# Side-chain swaps in a nanobody against a PadR-domain protein

The nanobody covers a largely acidic surface, dotted with tyrosines and leucines, that spans helices, strands and loops. This surface belongs to the transcription regulator PadR N-terminal domain-containing protein from Haloarculaceae.

Target sequence: MTTHYDLTGFQRDLLEAIAAVEDDPYGLALKEYLDERYADPINHSRLYQNLDQLADQDLLSRKELDARTNEYTLTDAGQSVLQEQAATLTGLCPQARPVGGDRQ

Starting nanobody: DVQLQASGGGSVQAGGSLRLSCVASQNISRFSIVGWYRQVPGSQRERVALIIEDRSIYAGSVEGRFTISRDNAKNSIYLQMNNLKPEDSAVYYCRAEKYLGYWGQGTQVTVSS

Modelled complex:
Amino acid sequence: MTTHYDLTGFQRDLLEAIAAVEDDPYGLALKEYLDERYADPINHSRLYQNLDQLADQDLLSRKELDARTNEYTLTDAGQSVLQEQAATLTGLCPQARPVGGDRQ
Amino acid sequence: DVQLQASGGGSVQAGGSLRLSCVASQNISRFSIVGWYRQVPGSQRERVALIIEDRSIYAGSVEGRFTISRDNAKNSIYLQMNNLKPEDSAVYYCRAEKYLGYWGQGTQVTVSS
């Protein structure tokens, strides 16, 4: 069973992007979502190679709209990875104020 | 953030034509994906026509009869609808998307036999 720990940071960000672009999750839309968040524009080959890797792991599926356009959706497994990551971070996140440890 | 205003709907006899227009409140050129969708009450909203990466994609039911276009200088998206049929009756919505989409308010198209 794949957890978010088995993915690269970029692959986790791709799952986030697919969830964020819920109406029309084309590759171009995913690239544009990430381009606004990354310091440099996302390389086209990097984007599609990683989408293929995530599809091979059954974390997303693709639906062909035409010869050059695919729709991407999260599978149940992909959704579970995203939800597991969110639950982990939520359980660790302080309640909007500093949490004292051995420092402050 | 971006407002889209759709217009051009109305009542027309079967075989007629209508041209829908959608005007954006801001620069439409920043949206790489634009489209027209339609919805009949009780059904899901369906994609009618889409422009993506300078290519147009049409639902099979409208191919050859409808033409989508955009005019970035006028901040507008158009749908030319020819040879209209009663099954084309619906509320038509325009959409502009970069990664999040903005929807226009619908414009009603009614085609009588």

Residues are numbered sequentially along each chain, not by an antibody scheme. Every structure, and every verdict on whether binding rises, falls or holds, is computed rather than measured. Each design is made from the best so far, called the parent, and all swaps are in the nanobody.

## Y to K at position 99

What happens when lysine replaces this CDR3 tyrosine?

Result: Computed binding drops sharply. The tyrosine lies against target E32, Y33 and E36 and hydrogen-bonds to E36, whereas the lysine design has no reliable pose. A positive charge apparently is not enough, even beside glutamates.

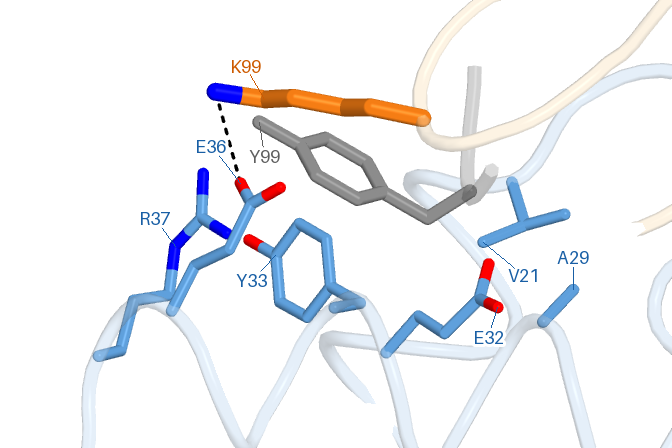
Y to K at position 99, with the old side chain gray, the new one orange, and target residues including E32, Y33 and E36 blue. Dashes in these pictures mark polar contacts in a single prediction; the description keeps to bonds found in a majority of the models.

## S to K at position 32, E to Q at position 97

How does making CDR1 and CDR3 more positive affect the design?

Result: It scores above the parent and replaces it. Binder K32 gives up serine's hydrogen bond to target E32, but Q97 hydrogen-bonds to the backbone of target D23 and D24, where glutamate only grazed the surface. Removing an acid near this acidic loop may help, though neither swap is tested alone.

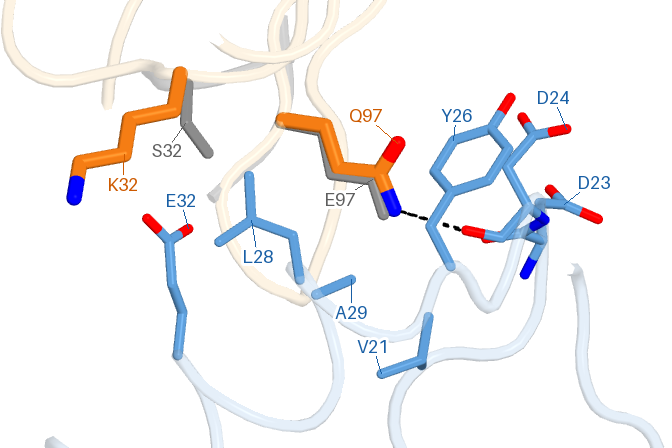
S to K at position 32 and E to Q at position 97, with target D23, D24 and E32.

## R to Q at position 55, R to K at position 95, Y to L at position 99

What follows from exchanging two arginines and a tyrosine across CDR2 and CDR3?

Result: Predicted binding falls steeply. In the parent, the arginines form salt bridges with target D66 and D24, and the tyrosine rests on the target helix. The new design cannot be placed confidently, and no single swap can be blamed.

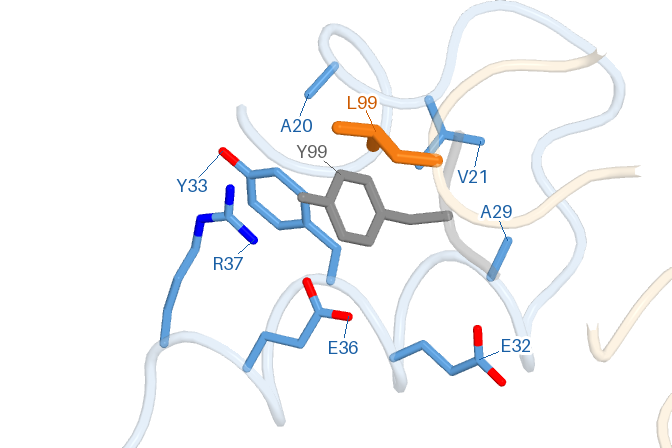
Y to L at position 99, with target E32, Y33 and E36.

## I to L at position 33, L to T at position 50, I to A at position 52

How does reshaping these CDR1 and CDR2 hydrophobic residues fare?

Result: The design scores far below the parent. The original side chains all meet target Y26, and both isoleucines also touch target L28. Disrupting this cluster may be why no dependable pose emerges.

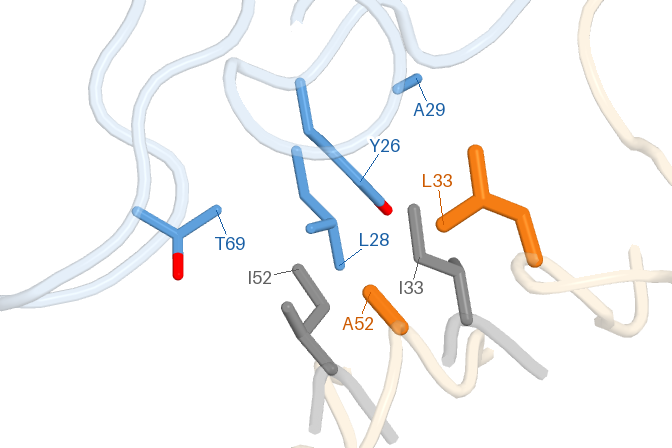
I to L at position 33 and I to A at position 52, with target Y26 and L28.

## I to S at position 57, R to Y at position 95, K to Y at position 98

What do a CDR2 serine and two CDR3 tyrosines do?

Result: They are expected to reduce affinity greatly, and the pose is uncertain. The parent's isoleucine touches target D66 and T69, while its arginine and lysine pair with target D24 and E36. Neutral tyrosines cannot supply those salt bridges.

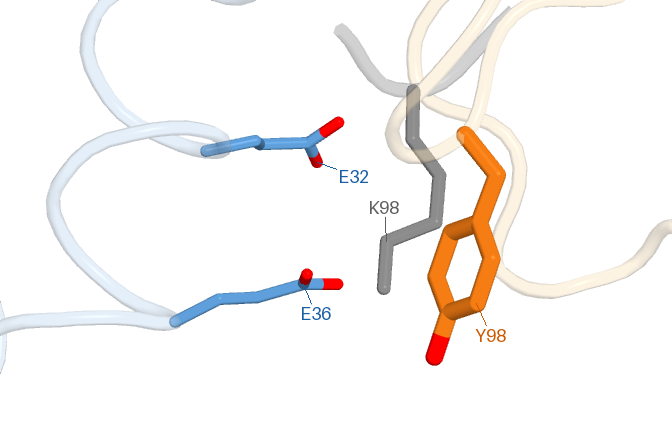
K to Y at position 98, overlaid on the parent's pose, with target E32 and E36.

## R to T at position 55

How does threonine compare with this CDR2 arginine?

Result: Computed binding goes down. Arginine forms a salt bridge with target D66 and a hydrogen bond to T69, despite the like charge of target R68 nearby. Threonine hydrogen-bonds to R68 instead, which seems too little compensation.

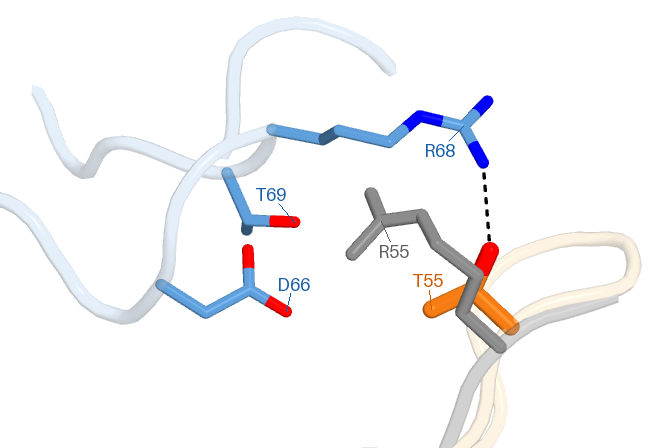
R to T at position 55, with target D66, R68 and T69.

## K to S at position 32, Q to F at position 97, K to R at position 98

What if CDR1 regains its serine while CDR3 takes phenylalanine and arginine?

Result: This design scores below the parent. Serine recovers its hydrogen bond to target E32, and arginine keeps the salt bridge to target E36. Phenylalanine barely reaches the target and loses glutamine's bonds to the loop backbone, a plausible but unisolated cause.

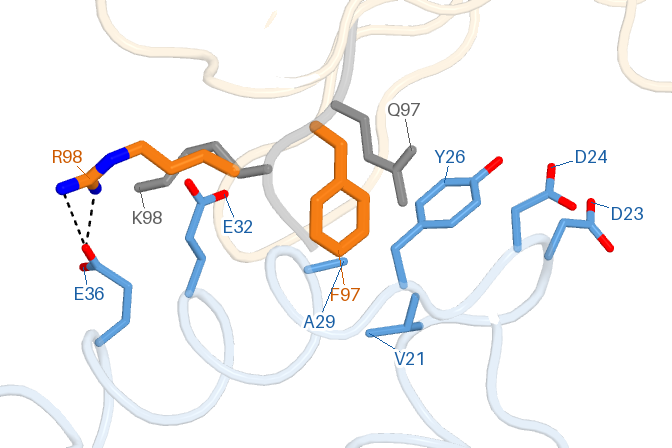
Q to F at position 97 and K to R at position 98, with target D23, D24 and E36.

## I to G at position 33, I to S at position 52, Y to R at position 99

What comes of trimming two isoleucines and adding a CDR3 arginine?

Result: Modelled binding is much weaker, with no trustworthy pose. Glycine and serine probably cannot cover target Y26 and L28 as the isoleucines do, and the tyrosine's contact with the target helix is removed too.

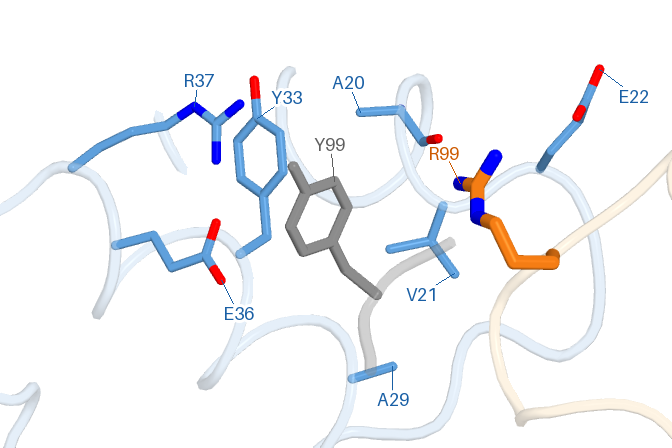
Y to R at position 99, overlaid on the parent's pose, with target Y33, E36 and R37.

## R to H at position 55, I to F at position 57, Y to L at position 99

How does the design respond to rings entering CDR2 as one leaves CDR3?

Result: It scores far below the parent. The swaps alter residues that hold target D66 and T69 in one area and target Y33 and E36 in another. Without a reliable pose, their separate effects remain unclear.

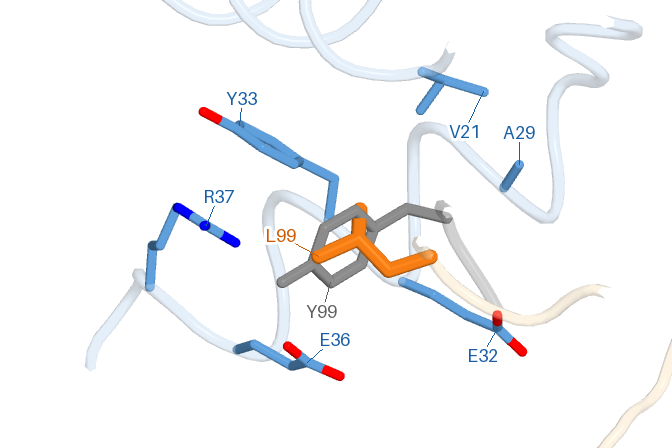
Y to L at position 99, with target A29, Y33 and E36.

## I to S at position 57

What does this CDR2 serine do alone?

Result: Predicted affinity declines. Serine hydrogen-bonds to target D66 but loses isoleucine's packing against D66 and T69, and binder I52 slips off target Y26. Nonpolar bulk appears more useful here than the added hydrogen bond.

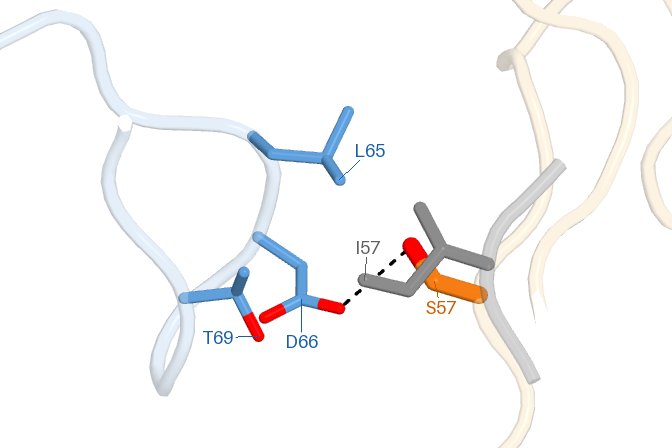
I to S at position 57, with target L65, D66 and T69.

## I to L at position 33, K to G at position 98

What is the effect of pairing a CDR1 leucine with a CDR3 glycine?

Result: Computed binding plunges, leaving no convincing pose. The isoleucine fits against target Y26, L28 and A29, and the lysine pairs with target E36. Altered branching, lost charge or both could be responsible.

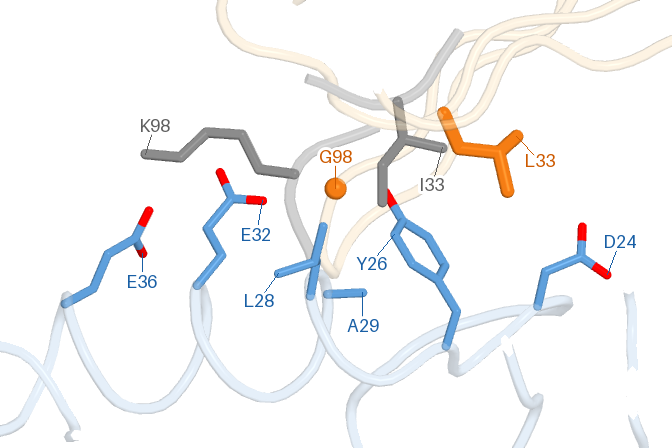
I to L at position 33 and K to G at position 98, with target Y26, L28 and E36.

## Y to G at position 99

What happens when this CDR3 side chain is removed entirely?

Result: Computed binding goes up, and this design becomes the parent. Tyrosine's packing against target Y33 and E36 gives way to a hydrogen bond from the glycine backbone to target E32. Binder L100 now rests on target Y33, although binder K98 loses its salt bridge and Q97 its bond to target D23. Glycine may let the loop settle differently against the helix.

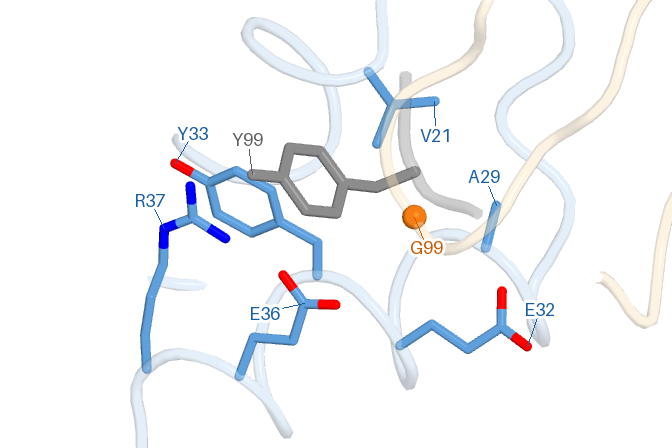
Y to G at position 99, with target E32, Y33 and E36.

## L to T at position 50

How does a small polar residue fare at this CDR2 site?

Result: Predicted binding is about the same, and the parent keeps leucine. Threonine hydrogen-bonds to target Y26 where leucine packs against it, apparently an even trade.

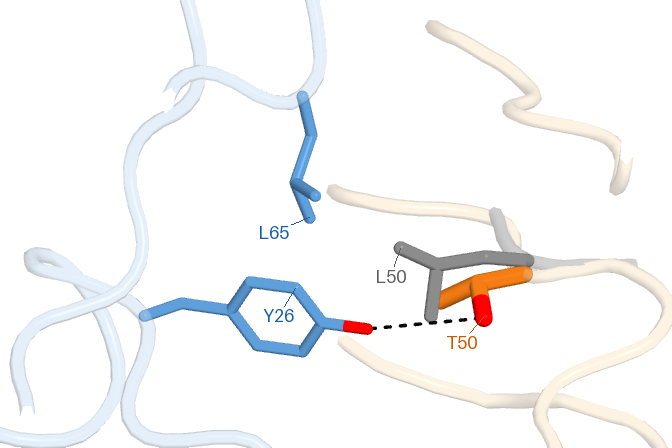
L to T at position 50, with target Y26 and L65.

## I to Y at position 33

What does an aromatic ring do at this CDR1 site?

Result: The swap is expected to reduce affinity severely. The new tyrosine still touches target Y26 and L28 but loses isoleucine's contact with target A29. The ring may fit poorly, though that small contact change hardly explains so large a drop.

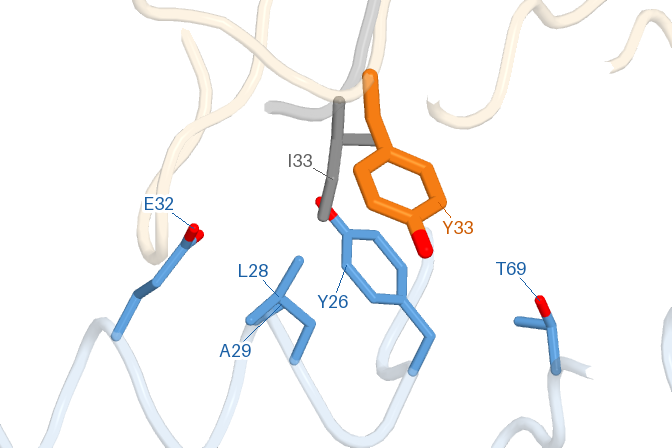
I to Y at position 33, with target Y26, L28 and A29.

## G to N at position 99

How does asparagine compare with the CDR3 glycine?

Result: It scores far below the parent. Asparagine touches target E32 and Y33 and hydrogen-bonds to E36, and binder K32 and K98 gain salt bridges, so the added contacts do not explain the outcome. Losing glycine's backbone bond and binder L100's contact with target Y33 may matter more.

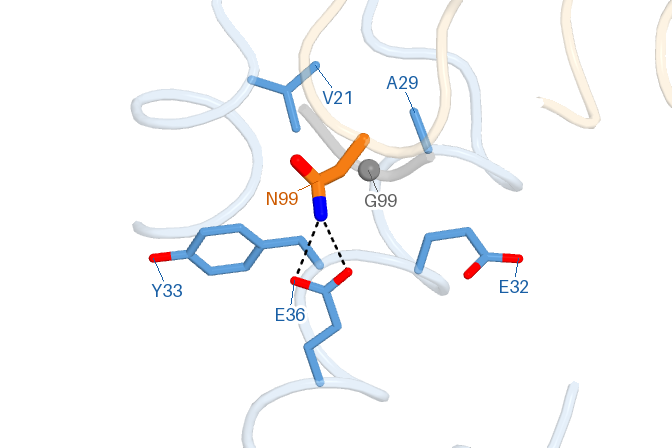
G to N at position 99, with target E32, Y33 and E36.

## L to F at position 50, I to L at position 57, G to S at position 101

What follows from two hydrophobic swaps in CDR2 and a serine in CDR3?

Result: Together they are expected to enhance affinity, and all are kept. Binder F50 and L57 both reach target L65 while retaining contact with target Y26 and D66, respectively. Binder S101 only brushes target V21. In the nanobody framework, R45 gains salt bridges to target E22 and D23, and Y37 meets D23, while binder R95 and Q97 release target D24. No swap can be credited individually.

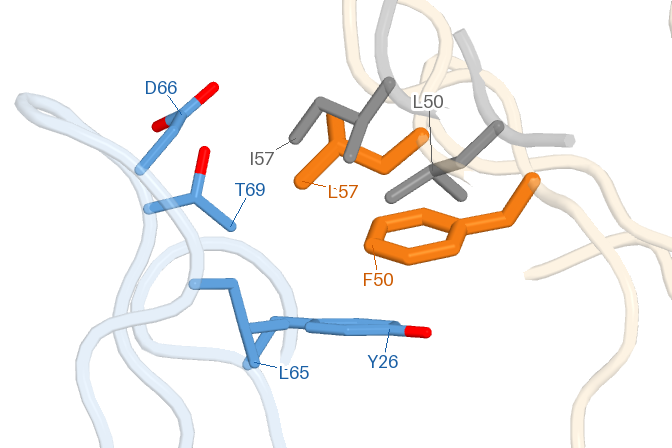
L to F at position 50 and I to L at position 57, with target Y26, L65 and D66.

## What this target wants from a binder

The best design scores far above the start and carries K32, F50, L57, Q97, G99 and S101.

Its sequence: DVQLQASGGGSVQAGGSLRLSCVASQNISRFKIVGWYRQVPGSQRERVAFIIEDRSLYAGSVEGRFTISRDNAKNSIYLQMNNLKPEDSAVYYCRAQKGLSYWGQGTQVTVSS

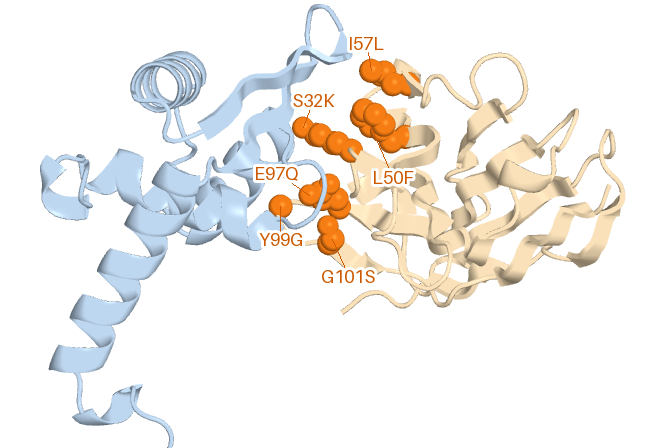
The whole final complex, with the target pale blue, the binder pale orange and side chains that differ from the start as orange spheres.

The predictions favor hydrophobic cover for target Y26, L28 and L65, supplied by binder I33, F50, I52 and L57. Position 50 also tolerates a hydrogen-bonding threonine in place of leucine.

Around that patch, they favor arginines facing acids: binder R55 at target D66, R47 at target D24 and E71, and R45 at target E22 and D23. In CDR3, the preferred arrangement has R95 and Q97 hydrogen-bonding to the target backbone, glycine at position 99, and L100 against target Y33.

They argue against tyrosine at binder position 33, threonine at 55, serine at 57, and lysine or asparagine at 99, as well as against stripping several hydrophobic or salt-bridging side chains at once.